The target was the Toprim domain of recombination protein RecR from Sphingopyxis alaskensis: RSLCVVEEVSDLWALDKSRLFPGKYHVLGGRLSALEGVRPQDLSIDALVTRVAAGGIDEVVLAMNATLEGQTTAHYLAERLEGYPVRLTQLAHGLP

The starting binder was an antibody Fv, with heavy-chain and light-chain variable domains: VH: EVQLVQSGAEVKKPGESLKISCKGSGYTSTNYAVGWVRQMPGKGLEWMGIIHPGEGVIRYSPSFQGQVTISADKSISTAYLQWSSLKASDTAMYYCARKEISEDSYRLVAYWGQGTLVTVSS VL: QSVLTQPPSVSGAPGQRVTISCTGSSSNIGGGNPVHWYQQLPGTAPKLLIYGNNRRQSGVPDRFSGSKSGTSASLAITGLQSEDEADYYCQSRDYSLIARVFGGGTKLTVL

The site centered on a target helix running through T72, H75, Y76, E79 and R80, the loop from E82 to V86, and the strand beginning at R87. Another target loop, carrying L32, S33 and A34, met the heavy-chain CDR-H3. Residues are numbered sequentially along each chain, without an antibody numbering scheme. Every structure and change in binding described here was predicted by computation, and none was measured.

## Candidate 1: light-chain I98V

Light-chain I98V brought no predicted change from the starting design. In CDR-L3, isoleucine rested against target P85, and valine, one carbon smaller, did the same. Heavy-chain H52 and E55 picked up contacts with target Y84, to no evident benefit, and the starting design stayed in place.

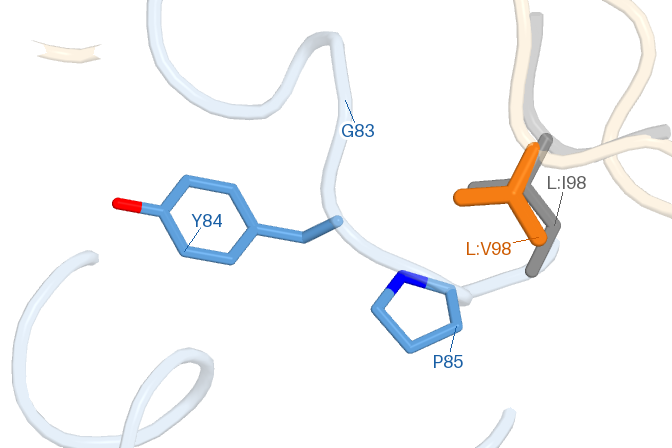
Light-chain I98V, with the old side chain in gray, the new one in orange and target G83, Y84 and P85 in blue. In every panel, a dashed line is a polar contact in that particular model; only those that persist from model to model count as bonds in the text.

## Candidate 2: heavy-chain V57I

When heavy-chain V57I was applied, predicted binding went up. Both side chains lay against target Y84 from CDR-H2, and the larger isoleucine may have covered the ring better. Elsewhere, heavy-chain Y32 and A33 gained contacts with target E79 and E82, respectively, while heavy-chain E55 lost target V49 and its salt bridge to R80. This became the best design so far.

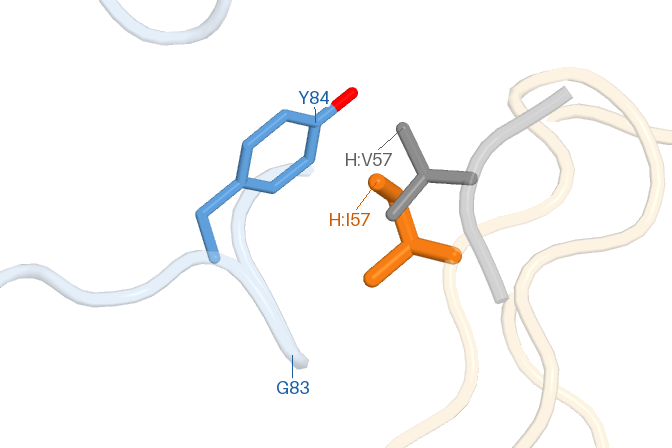
Heavy-chain V57I beside target G83 and Y84.

## Candidate 3: heavy-chain Y106V

For heavy-chain Y106V, the computed verdict was a loss. The CDR-H3 tyrosine had touched target L32, S33, A34 and T72 and hydrogen-bonded to the backbone of V38. Valine reached only L32 and A34, suggesting that it was too short to span this patch. Tyrosine stayed.

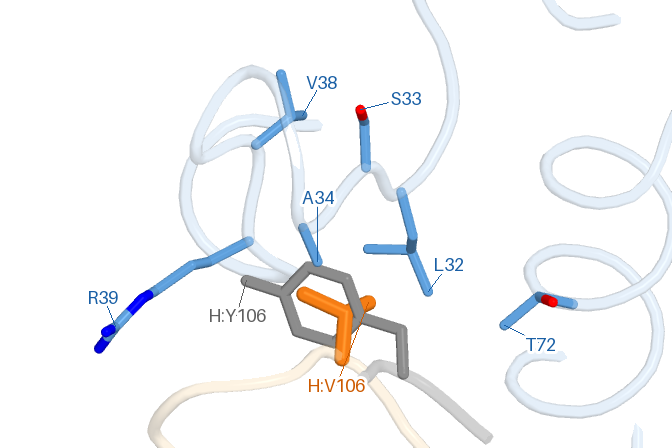
Heavy-chain Y106V among target L32, S33, A34, V38 and T72.

## Candidate 4: heavy-chain E55F

Introducing heavy-chain E55F gave far looser predicted binding. The CDR-H2 glutamate had sat against target Y84. With phenylalanine, the complex could not be modelled reliably, so a poor fit for the rigid, nonpolar ring is only a guess. The edit was dropped.

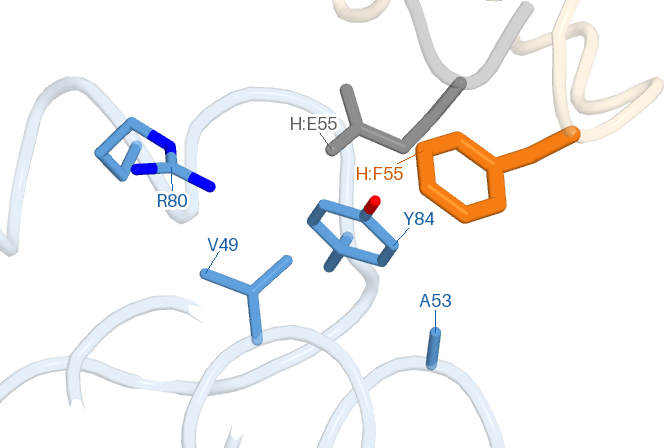
Heavy-chain E55F with target V49, A53, R80 and Y84.

## Candidate 5: light-chain N33W

Light-chain N33W was a large predicted step back from the best design so far. This CDR-L1 asparagine had only grazed target L88, yet tryptophan left the binder without a dependable placement. A faint contact need not mean spare room, and the bulky ring may have crowded the target strand. Asparagine was kept.

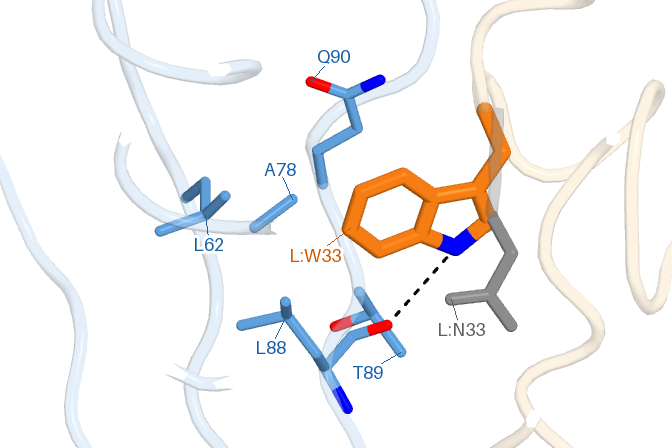
Light-chain N33W near target A78, L88, T89 and Q90.

## Candidate 6: light-chain R93T and R100H

With light-chain R93T and R100H applied together, predicted binding fell sharply. In CDR-L3, R93 had leaned on target L88, while R100 formed salt bridges with target E79 and E82. No trustworthy structure emerged, and the pair was discarded. Losing reach and positive charge near those glutamates could have mattered, but neither edit can be blamed individually.

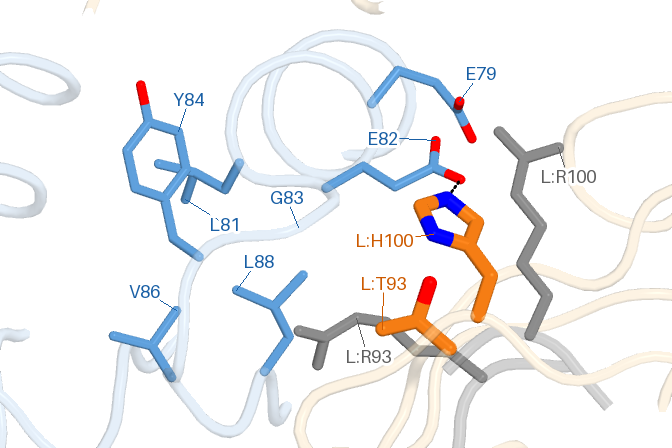
Light-chain R93T and R100H with target E79, E82, V86 and L88.

## Candidate 7: heavy-chain R59K

The computed verdict on heavy-chain R59K was neutral. Arginine in CDR-H2 had rested on target G83, whereas lysine only brushed it. Either that contact contributed little or the retained positive charge was enough. The edit was not carried forward.

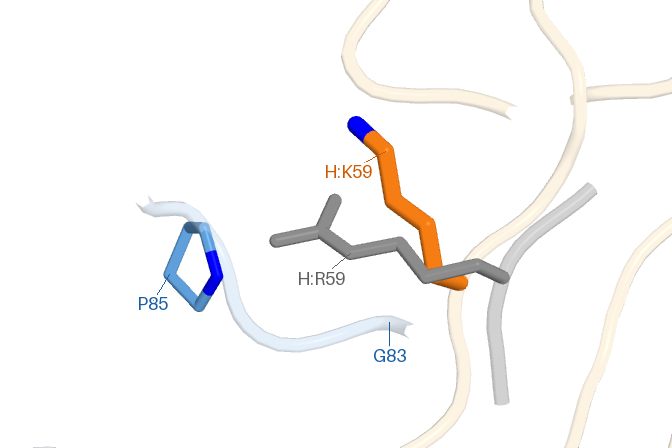
Heavy-chain R59K beside target G83 and P85.

## Candidate 8: heavy-chain N31D and light-chain R93M

Combining heavy-chain N31D with light-chain R93M loosened predicted binding. The CDR-H1 asparagine had touched target R80, but aspartate found no lasting partner, despite its complementary charge. In CDR-L3, methionine lay against target E82, where arginine had met L88. Heavy-chain Y32 and A33 also lost contacts. Either edit could have been responsible, and neither was kept.

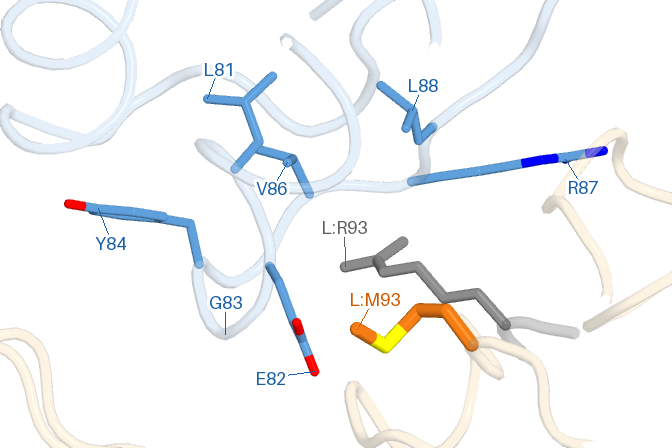
Light-chain R93M with the target stretch from L81 to L88.

## Candidate 9: heavy-chain N31L and light-chain I98T

Heavy-chain N31L with light-chain I98T marked a large predicted regression from the best design so far. Beforehand, the asparagine contacted target R80, and the isoleucine had no stable partner in this background. The edits made the first position nonpolar and the second polar, but with no reliable complex, the contacts could not explain the loss. Both were set aside.

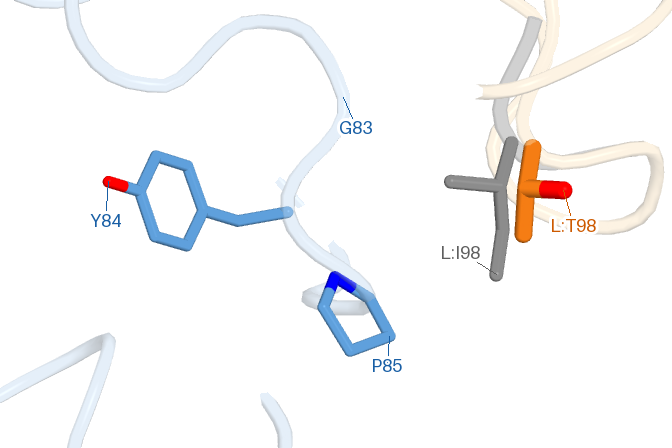
Light-chain I98T, laid onto the earlier design's pose, near target G83, Y84 and P85.

## Candidate 10: light-chain Y95N and R100L

When light-chain Y95N and R100L were applied, predicted binding rose sharply. In CDR-L3, asparagine kept tyrosine's contact with target R87 and added a hydrogen bond to the backbone of L88. A small amide suits a strand with exposed backbone groups. Leucine gave up arginine's salt bridges to target E79 and E82 but still lay against E82.

Heavy-chain K99 gained its own salt bridge to target E82, perhaps compensating. Heavy-chain H52 also formed a hydrogen bond to target Y84, and heavy-chain I57 reached target A53. The credit belongs to the two edits jointly, and both entered the best design so far.

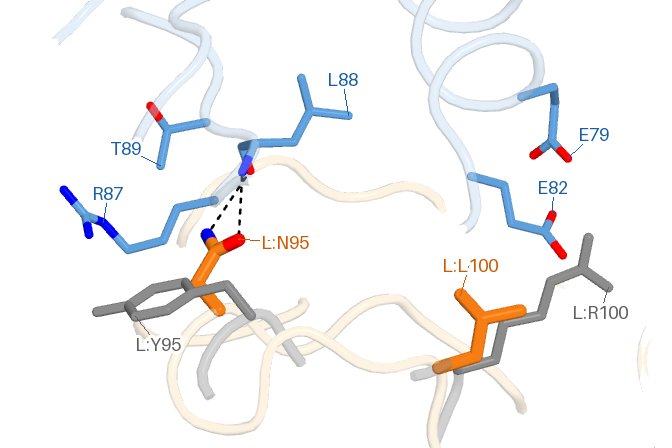
Light-chain Y95N and R100L with target E79, E82, R87 and L88.

## Candidate 11: heavy-chain E103D

Heavy-chain E103D came out neutral in the prediction. Glutamate and the shorter aspartate both met target P40 from CDR-H3, so charge and contact were preserved, which probably explains the tolerance. Glutamate remained.

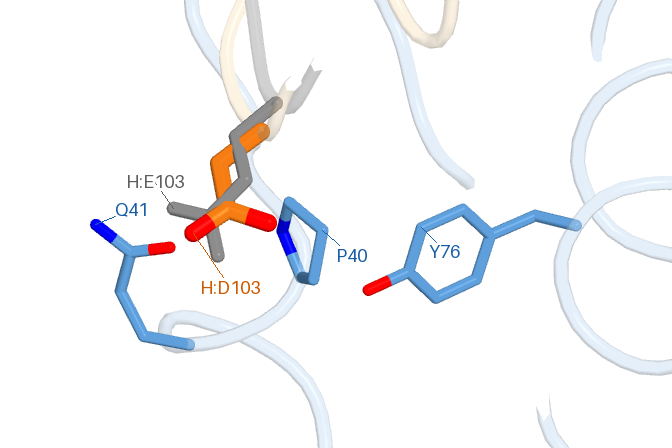
Heavy-chain E103D near target P40, Q41 and Y76.

## Candidate 12: light-chain P34L

Introducing light-chain P34L made modelled binding much looser. Proline in CDR-L1 had fitted against both H75 and A78 on the target helix, and leucine held only H75. Heavy-chain contacts with target G83 and Y84 were lost too. Proline restricts the backbone, so it may have shaped the loop in a way that seated the wider interface. It was retained.

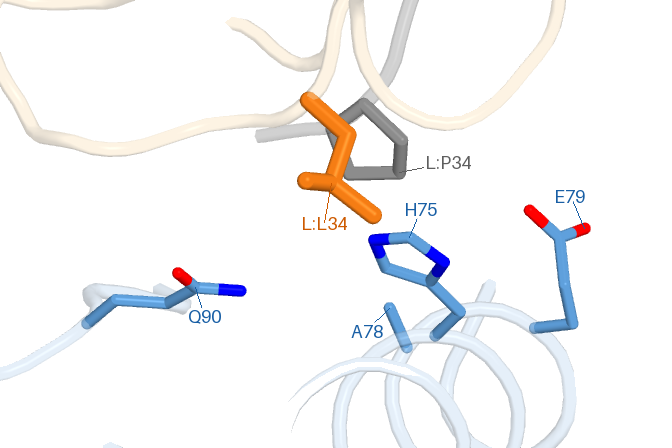
Light-chain P34L with target H75, A78, E79 and Q90.

## Candidate 13: heavy-chain E55Y and D104T

Heavy-chain E55Y with D104T was predicted to fall far behind the best design so far. Glutamate had touched and hydrogen-bonded to target Y84, whereas tyrosine lay against target V49 and A53. At CDR-H3 position 104, both residues merely skimmed target A34. The earlier E55F result casts suspicion on the aromatic ring, though this pair did not isolate it. Neither edit was kept.

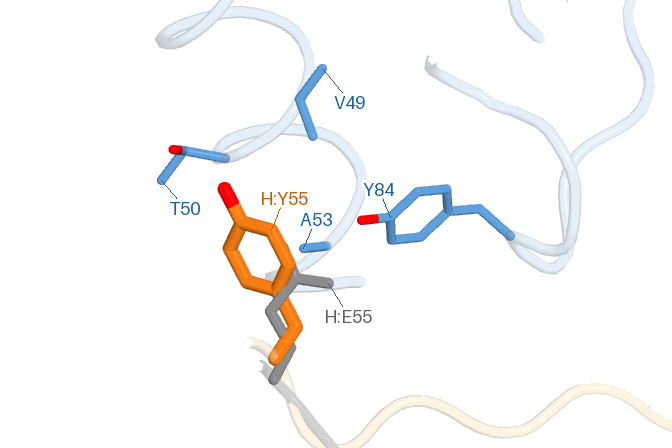
Heavy-chain E55Y among target V49, T50, A53 and Y84.

## Candidate 14: heavy-chain Y106W

With heavy-chain Y106W in place, predicted binding went down. Tryptophan kept tyrosine's contacts with target L32, P40 and T72 and added R39, but lost the hydrogen bond to the V38 backbone. Contacts elsewhere with target A53, Y84 and V86 also disappeared, hinting that the larger ring shifted the binder. The edit was dropped.

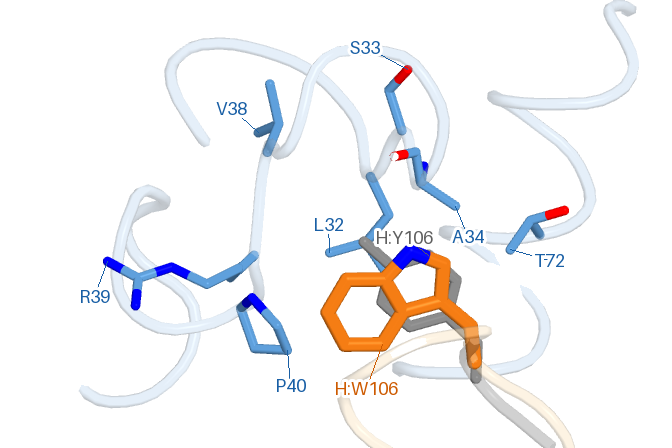
Heavy-chain Y106W with target L32, V38, R39, P40 and T72.

## Candidate 15: light-chain N95Q

For light-chain N95Q, the computed verdict was a large loss. Glutamine still hydrogen-bonded to the target L88 backbone but no longer rested on R87. Light-chain G31 and N33 also lost their hydrogen bonds to the target backbone at Q90 and L88. One extra methylene may have pushed CDR-L1 away from the strand. Asparagine stayed.

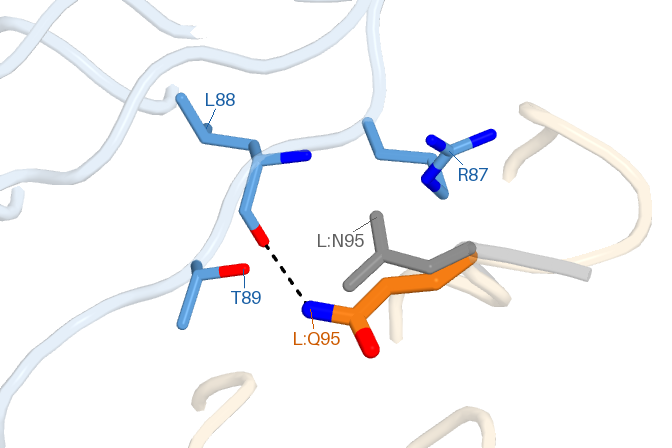
Light-chain N95Q beside target R87, L88 and T89.

## Candidate 16: light-chain R93Q

Introducing light-chain R93Q led to far weaker predicted binding. In this background, arginine hydrogen-bonded to the target backbone at L81 and V86 and lay against L88. The glutamine candidate yielded no convincing arrangement and was discarded. Its shorter, neutral side chain probably could not bridge backbone carbonyls as arginine's broad tip can.

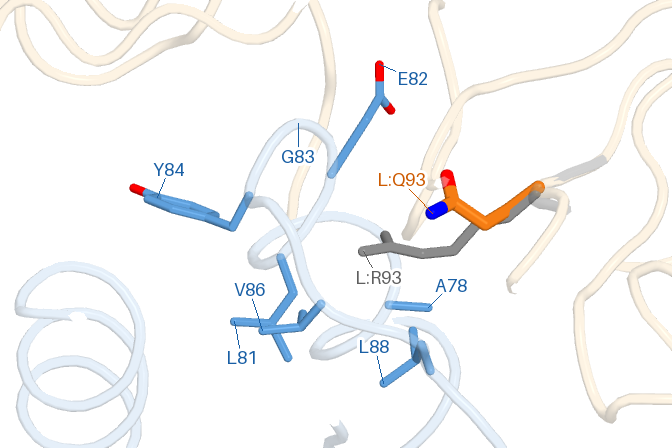
Light-chain R93Q, laid onto the earlier design's pose, with target L81, E82, V86 and L88.

## Candidate 17: heavy-chain Y106I

Heavy-chain Y106I was predicted to be about level with the best design so far. Isoleucine kept target L32 and T72, exchanged P40 for Y76, and gave up the hydrogen bond to V38. Nonpolar contact could apparently stand in for tyrosine's ring and hydroxyl. The edit was not carried forward.

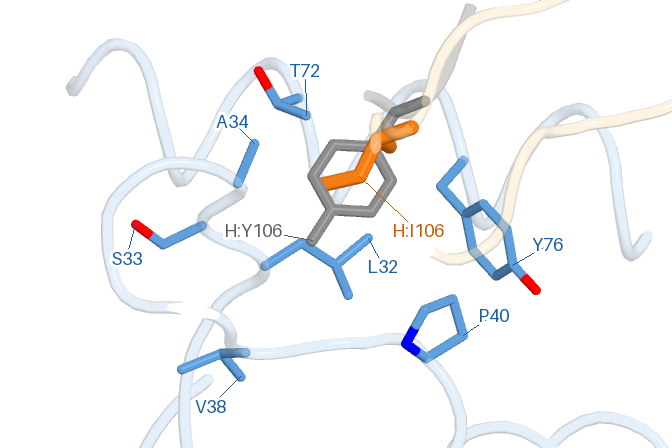
Heavy-chain Y106I among target L32, V38, P40, T72 and Y76.

## Candidate 18: heavy-chain Y106L

When heavy-chain Y106L was applied, predicted binding went up. Leucine also lacked the hydrogen bond to target V38, but it held L32, P40 and T72 while adding S33 and A34. It is the same size as isoleucine and branches farther from the backbone, so shape probably made the difference. The edit was kept.

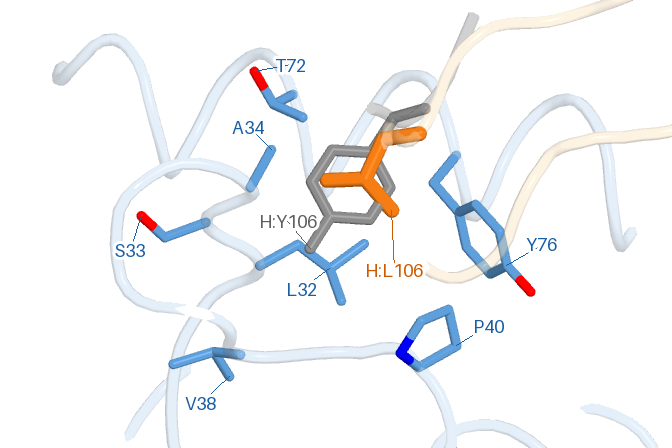
Heavy-chain Y106L among target L32, S33, A34, P40 and T72.

## The resulting design

Candidate 18 was the best overall, with predicted binding far better than at the start and a confidently modelled interface. It carried heavy-chain V57I and Y106L together with light-chain Y95N and R100L.

Its sequence was: VH: EVQLVQSGAEVKKPGESLKISCKGSGYTSTNYAVGWVRQMPGKGLEWMGIIHPGEGIIRYSPSFQGQVTISADKSISTAYLQWSSLKASDTAMYYCARKEISEDSLRLVAYWGQGTLVTVSS VL: QSVLTQPPSVSGAPGQRVTISCTGSSSNIGGGNPVHWYQQLPGTAPKLLIYGNNRRQSGVPDRFSGSKSGTSASLAITGLQSEDEADYYCQSRDNSLIALVFGGGTKLTVL

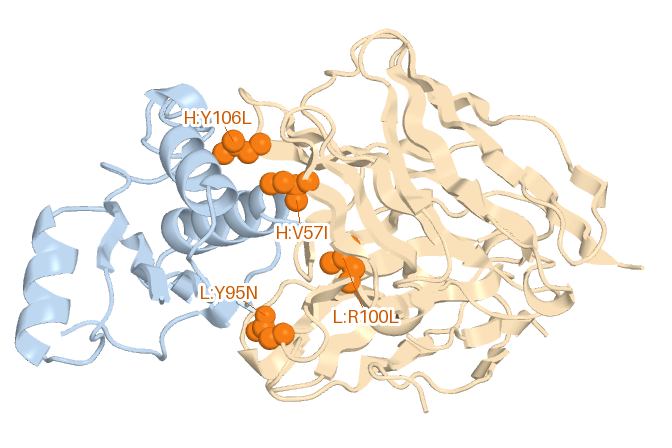
The whole final complex, with the target in pale blue, the binder in pale orange and side chains that differ from the start as orange spheres.

## What this target wants from a binder

On the heavy chain, the predictions favored medium-sized aliphatic side chains at two patches: isoleucine at 57 against target A53 and Y84, and leucine at 106 between the target's L32 loop, P40 and T72. Target E79 and E82 were paired with the positive charge of heavy-chain K99, although that position was never varied.

On the light chain, they favored side chains that could hydrogen-bond to the target backbone: a long arginine at 93 for target L81 and V86, and a short asparagine at 95 for target L88. That asparagine arrived with leucine at 100, whose separate worth is unknown. Proline was preferred at 34, against the target helix.

The predictions tolerated conservative edits at heavy-chain 59 and 103 and light-chain 98. They argued against aromatic rings in place of heavy-chain E55, valine or tryptophan at heavy-chain 106, tryptophan at light-chain 33, and replacing light-chain P34 or R93. Length appeared especially important along the target strand, where even one extra carbon at light-chain 95 carried a large predicted cost.